The site on this bacterial RecJ OB domain-containing protein posed a problem of mixed chemistry. Its largely helical surface placed aromatic and aliphatic side chains among charged ones, so a binder had to cover nonpolar patches while accommodating their polar neighbors.

Target sequence: MNSALDRLKNLTNKISSYERARKENLNLLQNLYKELGIDQKVEEFSELFNFKAINLSGASLLSENLGEIKKGKYLQILAIGYDKNAVIKSKNISLGYFGKAENVDTDLKNKIVEFIIRFRFEKSFITLEHYYGMLESFKDDV

Starting 70-residue minibinder: NDYSPEQAAHIRMRPQLEQAFEEYKRKIAQAGEDYDRAGPSKKSLAELGAALTAIKKEFGRKLREIEAAN

The predicted pose of the binder on its target:
């Protein structure tokens, strides 16, 4: 019982850090969304999060070689939509095509990689909200 | 108990799901905190990306385990 106050204080600190990290990430992500021209393909920033996933072709997203280009490949941001019916599989939609990966400017490549990681970070918060929402509806069933 | 098998499974699953979601939340918060502490760099961004991938894989495994057990 030493720490109802300590546990509350620790939880408060983690919630505050969580909200700050998310807000800062969203600001930087929105800047990249505009800077990379993705706003030409997805008219509203919020619509990015309707995709199942956003992936990168032509460079590694593995931590040991993050951003390492794949020789002979093209650098492209691909969005994967949800399958709407049994006949139509998930559709890949290009959000940006940047040409042959070995020819892309290093600063541009770094921004593309950063966009993907920041998108995945926000998606992790959205996933959490989704599952807690499901738990709330589960309470009402019992 | 007079619960149906389905109702009994939902009752068993609920605390397991809550625990998994709280662990996922803690790990996401920790990854963000680690990134903030390290400051923005290619290295810290790579570490954030790796952490997010690992957390997502672990969470997926946990959800499948909970579903299989109930």

All structures and binding effects described here were inferred by computation, and none was measured. At each step a script mutated the parent, the best design up to that point, and the variant was compared with it.

## Step 1: position 21

The predicted effect of p.Phe21Trp was strongly negative. In the binder's first helix, Phe21 had packed against target Tyr131, Tyr132 and Leu135. With tryptophan, no reliable complex emerged, possibly because the larger ring did not fit these surroundings. The starting design remained the parent.

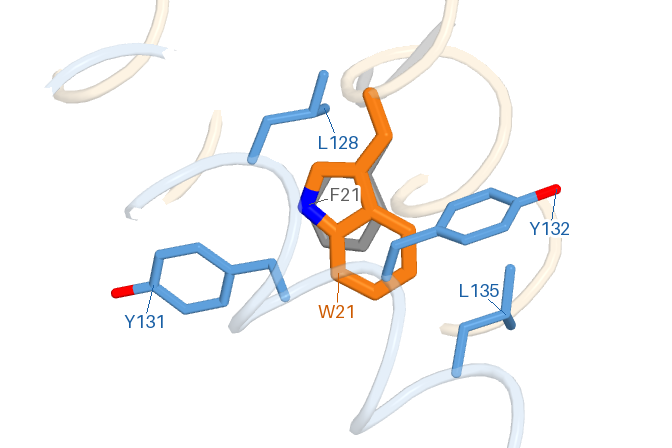
The p.Phe21Trp site with target Leu128, Tyr131, Tyr132 and Leu135, with close-ups showing the old side chain in gray, the new one in orange and target residues in blue. Each close-up shows one of several predicted models, with close polar atoms joined by dashes; the discussion ignores those that don't recur across predictions.

## Step 2: positions 45 and 48

p.Leu45Pro/p.Leu48Tyr ranked far worse and was dropped. On the binder's second helix, Leu45 had rested on target Glu114 and Ile117, and Leu48 on target Ile117 and Phe121. The variant could not be placed with confidence. Proline may have disrupted the helix, or tyrosine may have crowded the nonpolar patch.

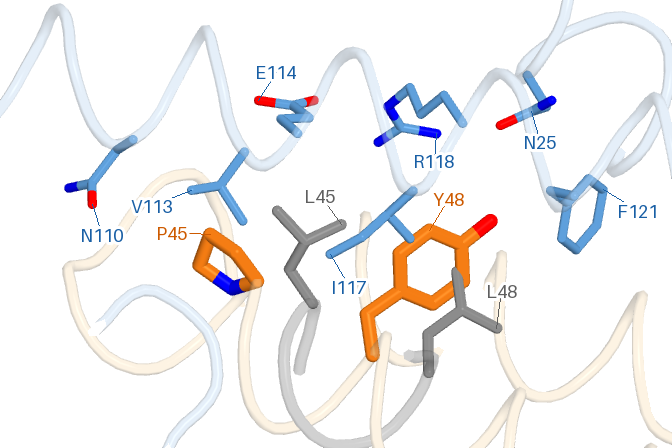
p.Leu45Pro/p.Leu48Tyr near target Glu114, Ile117, Arg118 and Phe121.

## Step 3: positions 22 and 52

p.Glu22His/p.Leu52Phe was computed to be highly unfavorable and was discarded. Binder Glu22 had hydrogen-bonded to target Tyr132, while binder Leu52 lay against target Phe121. Crowding between two phenyl rings was conceivable, but without a dependable pose neither mutation could be singled out.

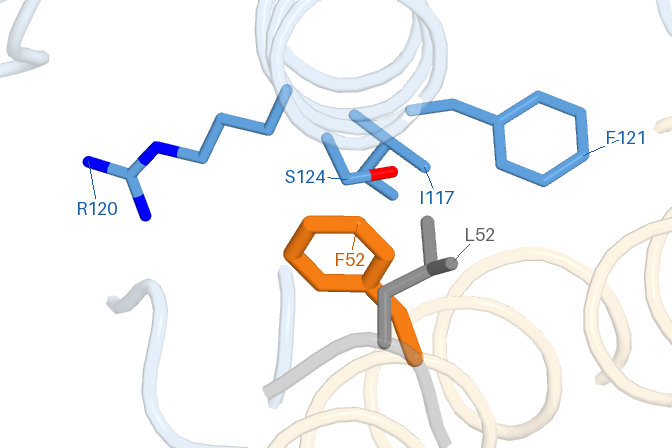
p.Leu52Phe with target Ile117, Arg120, Phe121 and Ser124.

## Step 4: positions 22 and 33

p.Glu22Ala/p.Glu33Asp ranked about level with the parent, which was retained. Alanine gave up the hydrogen bond to target Tyr132 and only grazed it, suggesting that the bond contributed little. Either acid at binder position 33 made marginal contact with target Ser17.

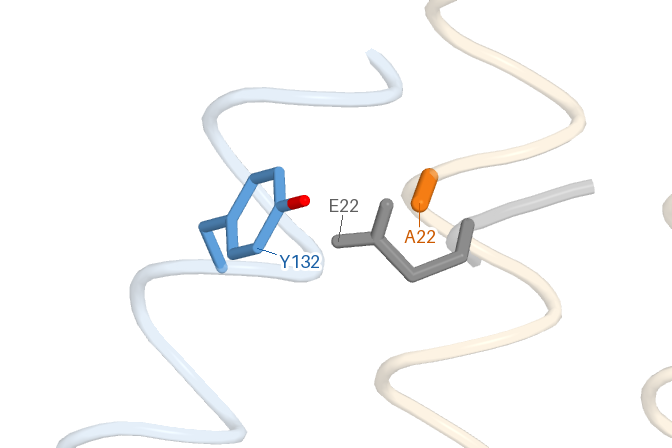
p.Glu22Ala beside target Tyr132.

## Step 5: position 36

The p.Asp36Tyr variant was predicted to bind more tightly and became the parent. Binder Asp36, on the first helix, had sat close to the like charge of target Glu24. Tyrosine instead packed against target Arg20 and Ala21. The gain plausibly came from relieving repulsion while adding a broad contact surface.

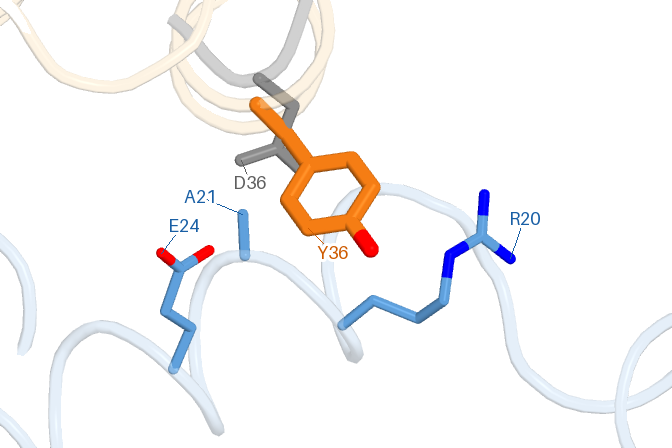
p.Asp36Tyr with target Arg20, Ala21 and Glu24.

## Step 6: position 21

On the new parent, p.Phe21Trp ranked much worse and was not kept. The phenylalanine's packing against target Tyr131, Tyr132 and Leu135 again gave way to an uncertain pose. The distant binder Tyr36 evidently did not help accommodate the indole ring.

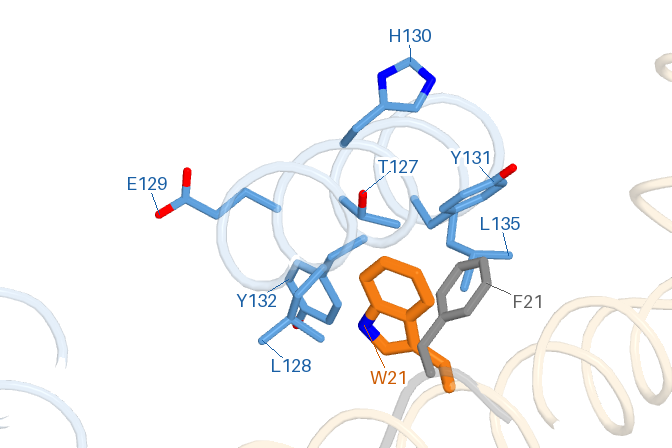
p.Phe21Trp among target Leu128, Tyr131, Tyr132 and Leu135.

## Step 7: positions 18 and 45

For p.Glu18Pro/p.Leu45Asp, the predicted effect was severely negative, and the parent stood. Binder Glu18 had only brushed target Tyr132 and Leu135, whereas binder Leu45 had packed against target Glu114 and Ile117. No credible pose remained. Proline could have broken the first helix, and aspartate would have brought negative charge to an acidic and nonpolar spot.

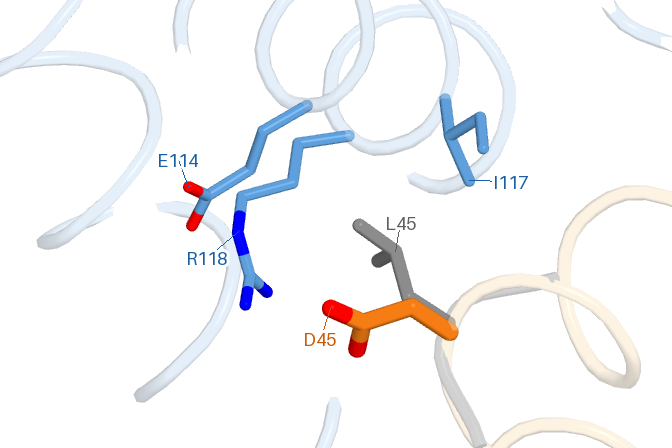
p.Leu45Asp, with the variant laid onto the earlier design's pose, near target Glu114, Ile117 and Arg118.

## Step 8: positions 22 and 25

p.Glu22His/p.Lys25Phe was computed to be favorable and was carried forward. Like the glutamate, binder His22 hydrogen-bonded to target Tyr132, and it also packed against that residue, although a backbone hydrogen bond was lost. Binder Lys25 had lain against target Leu128, whereas Phe25 reached both Leu128 and Tyr18. Binder Phe21 gained contact with Leu128 too. Fuller nonpolar packing was a likely explanation, but this step did not separate the mutations.

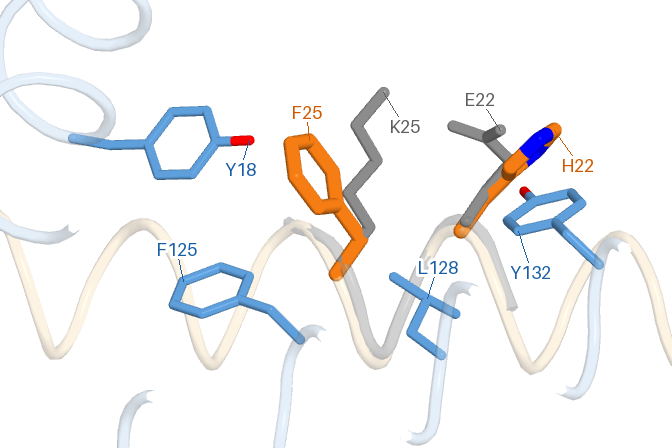
p.Glu22His/p.Lys25Phe with target Tyr18, Phe125, Leu128 and Tyr132.

## Step 9: positions 28 and 45

p.Ile28Tyr/p.Leu45His ranked far below the parent and was set aside. Binder Ile28 had fitted against target Ser124 and Phe125, and binder Leu45 against target Glu114 and Ile117. No trustworthy complex was obtained. Both mutations replaced aliphatic side chains with more polar rings, and either might have spoiled the fit.

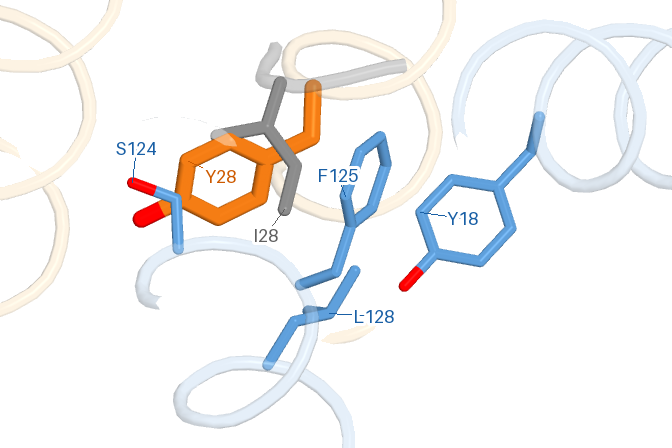
p.Ile28Tyr with target Tyr18, Ser124, Phe125 and Leu128.

## Step 10: positions 21 and 56

The predicted effect of p.Phe21Trp/p.Lys56Gln was positive, making this variant the parent. Binder Trp21 preserved the phenylalanine's packing against target Leu128, Tyr131, Tyr132 and Leu135 and added a hydrogen bond to the Leu128 backbone, which a phenyl ring cannot donate. Binder Gln7 and His10 also gained hydrogen bonds to target Asp141. Neither lysine nor glutamine at binder position 56 touched the target consistently.

Tryptophan had ranked far worse in steps 1 and 6, so its effect appeared to depend on context. His22 and Phe25 may have adjusted the binder's local fit, or Gln56 may have acted indirectly.

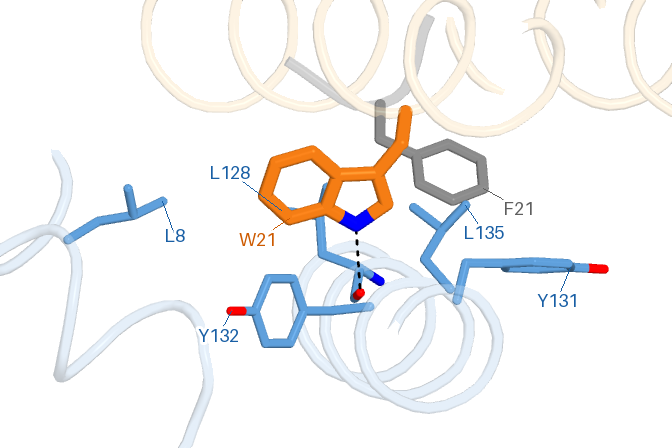
p.Phe21Trp with target Leu8, Leu128, Tyr131, Tyr132 and Leu135.

## Step 11: position 29

With p.Ala29Phe, the binder was predicted to bind more weakly, so alanine stayed. Phenylalanine kept the alanine's contact with target Tyr18 and reached target Lys14. However, binder Phe25 lost Tyr18, and binder Gln7 lost its hydrogen bond to the target Asp141 backbone. The new ring may have competed with Phe25 for the same surface.

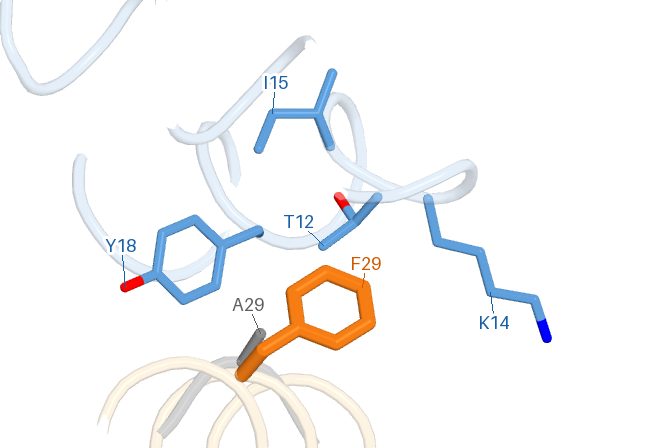
p.Ala29Phe near target Thr12, Lys14, Ile15 and Tyr18.

## Step 12: position 32

p.Gly32Val was computed to be roughly neutral and was not adopted. Glycine had scarcely reached the target, whereas valine packed against its Tyr18, Phe121 and Phe125. Hydrogen bonds formed from binder Glu33, Tyr36 and Thr53 to target Tyr18, Glu24 and Arg120, respectively. Meanwhile, binder Gln7 and His10 lost their bonds to target Asp141, perhaps offsetting those gains.

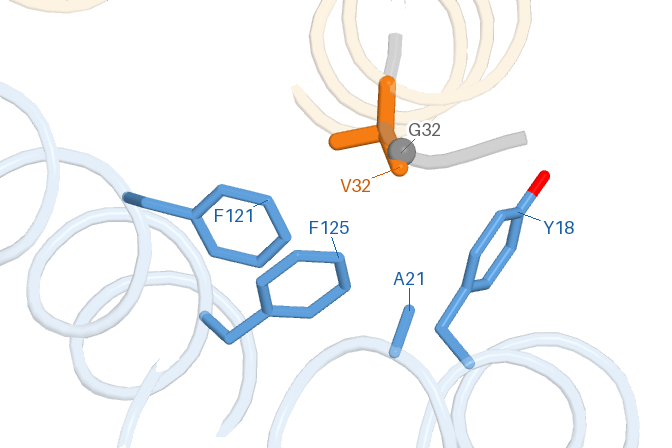
p.Gly32Val with target Tyr18, Ala21, Phe121 and Phe125.

## Step 13: positions 18 and 29

A large negative effect was predicted for p.Glu18Met/p.Ala29Gly, which was abandoned. Binder Glu18 had packed against target Leu135, and binder Ala29 against target Tyr18. The variant's placement was unresolved. Glycine removed a methyl group and may have loosened the helix, but methionine could not be excluded as the cause.

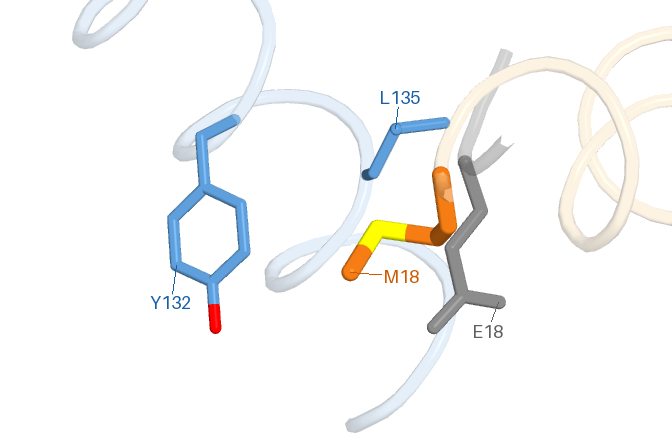
p.Glu18Met beside target Tyr132 and Leu135.

## Step 14: position 18

p.Glu18Gln left the ranking essentially unchanged, and glutamate was retained. The similarly shaped amide still packed against target Leu135, suggesting that this contact needed no charge. Binder Gln7 lost its hydrogen bond to the target Asp141 backbone without evident cost.

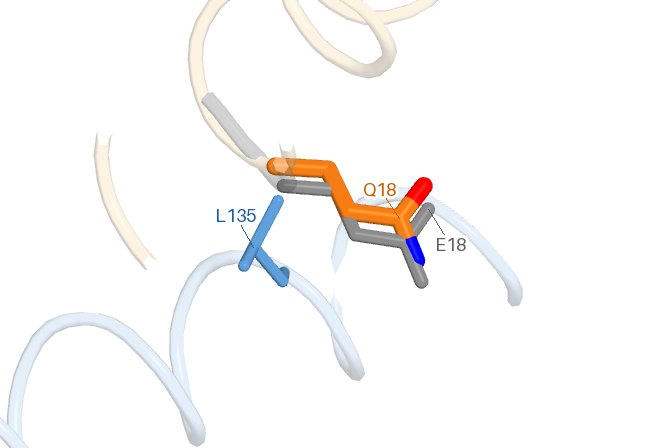
p.Glu18Gln beside target Leu135.

## Step 15: positions 33 and 50

p.Glu33Trp/p.Ala50Lys was computed to be very unfavorable and went no further. Binder Trp33 kept the glutamate's contact with target Ser17 and added target Lys14. Binder Lys50 packed against the target loop residue Ser63, which alanine had hardly reached. Binder Gln7 and His10, however, lost their bonds to target Asp141. A similar loss had accompanied the neutral step 12, so the contacts did not explain the size of this decline.

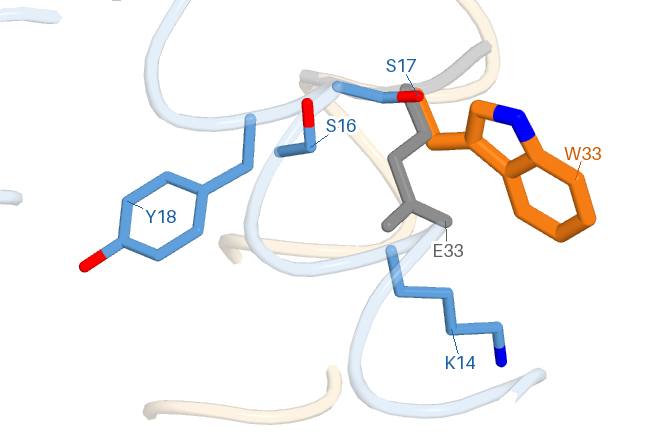
p.Glu33Trp with target Lys14, Ser16, Ser17 and Tyr18.

## Step 16: position 25

The reversion p.Phe25Lys ranked far worse, so phenylalanine stayed. Its ring had bridged target Tyr18 and Leu128, and with lysine no convincing pose was found. This single mutation showed that the parent's predicted binding depended on Phe25, probably because a flexible, charged chain covered that nonpolar surface poorly.

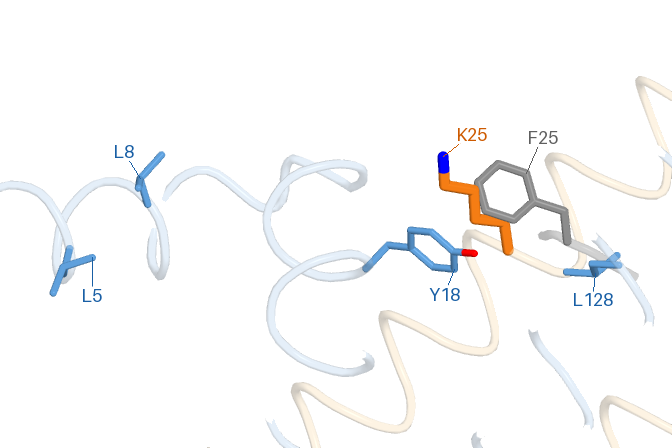
p.Phe25Lys with target Leu5, Leu8, Tyr18 and Leu128.

## Step 17: positions 7 and 46

The predicted effect of p.Gln7His/p.Ala46Gly was negligible, and the parent was kept. Binder His7 lost the glutamine's hydrogen bond and close packing at target Asp141, while binder Gly46 largely withdrew from target Ser63 and Leu66. Binder His10, Ile11 and Tyr36 also lost interactions with target Asp141, Val142 and Ser17, respectively. These peripheral contacts seemed to carry little weight.

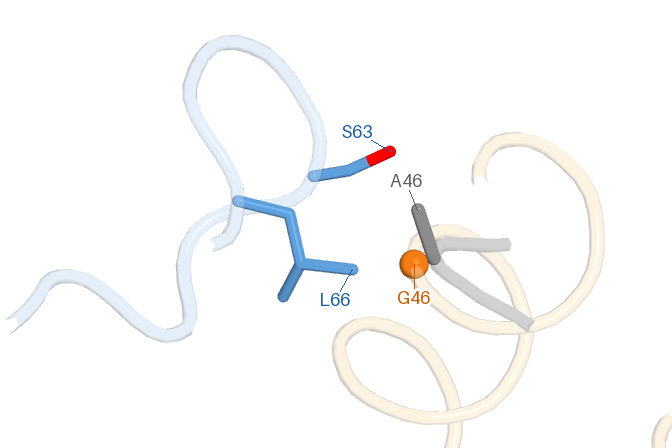
p.Ala46Gly near target Ser63 and Leu66.

## Step 18: positions 24 and 50

The p.Tyr24Trp/p.Ala50Leu variant was predicted to bind much more weakly and was rejected. Binder Tyr24 had packed against target Ser124, Thr127 and Leu128 and hydrogen-bonded to the Ser124 backbone. Tryptophan, lacking the hydroxyl, kept only Thr127 and Leu128. Binder Leu50 made closer contact with target Ser63 than alanine had, while contacts with target Asp141 and Val142 were lost. Losing Ser124 was a plausible cause, although step 15 had also enlarged position 50 and fared poorly.

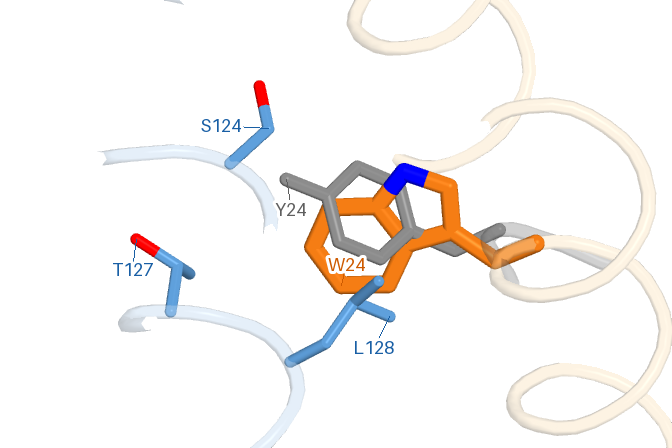
p.Tyr24Trp with target Ser124, Thr127 and Leu128.

## Step 19: positions 25 and 36

p.Phe25Lys/p.Tyr36Lys ranked far behind the parent and was not taken up. Binder Phe25 had covered target Tyr18 and Leu128, and binder Tyr36 had covered target Ser17, Arg20 and Ala21. The variant had no reliable pose. Because p.Phe25Lys alone had done the same, the effect of Lys36 remained unknown.

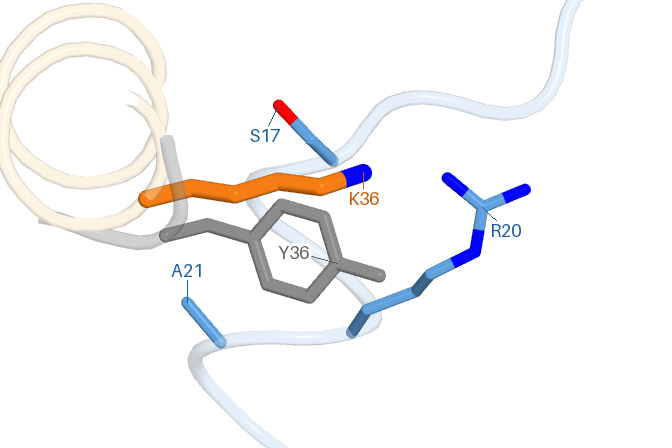
p.Tyr36Lys, with the variant laid onto the earlier design's pose, near target Ser17, Arg20 and Ala21.

## The resulting design and the target's preferences

The best design was that of step 10, carrying p.Phe21Trp/p.Glu22His/p.Lys25Phe/p.Asp36Tyr/p.Lys56Gln. It ranked far better than the start, and its interface was predicted with confidence.

Final sequence: NDYSPEQAAHIRMRPQLEQAWHEYFRKIAQAGEDYYRAGPSKKSLAELGAALTAIQKEFGRKLREIEAAN

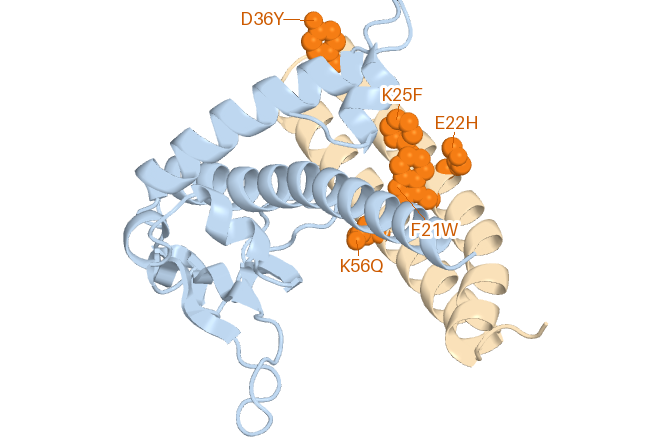
The final complex, with the target in pale blue, the binder in pale orange and side chains that differ from the start as orange spheres.

The predictions favored aromatic side chains along the binder's first helix. The clearest cases were Phe25, spanning target Tyr18 and Leu128, and Tyr36, which covered target Arg20 and Ala21 and removed an acid from beside target Glu24. Binder Tyr24 and Trp21 combined packing with hydrogen bonds to the target backbone, although tryptophan was favored only alongside His22, Phe25 and Gln56. Neither His22 nor Gln56 was among the final design's steady contacts.

Aliphatic binder residues Ile28, Leu45, Leu48 and Leu52 covered the target surface around Ile117, Phe121 and Phe125. Every variant that replaced one ranked far worse, although always with a second mutation present. Binder position 29 favored alanine over phenylalanine, while the tested changes at 7 and 46, Gln18 and Val32 made little difference.

The predictions argued against lysine at binder position 25 and aspartate at 36 and, less directly, against helical prolines, polar residues at 45 and bulk at 50. Extra contact at the margins brought no computed benefit when contacts elsewhere were lost.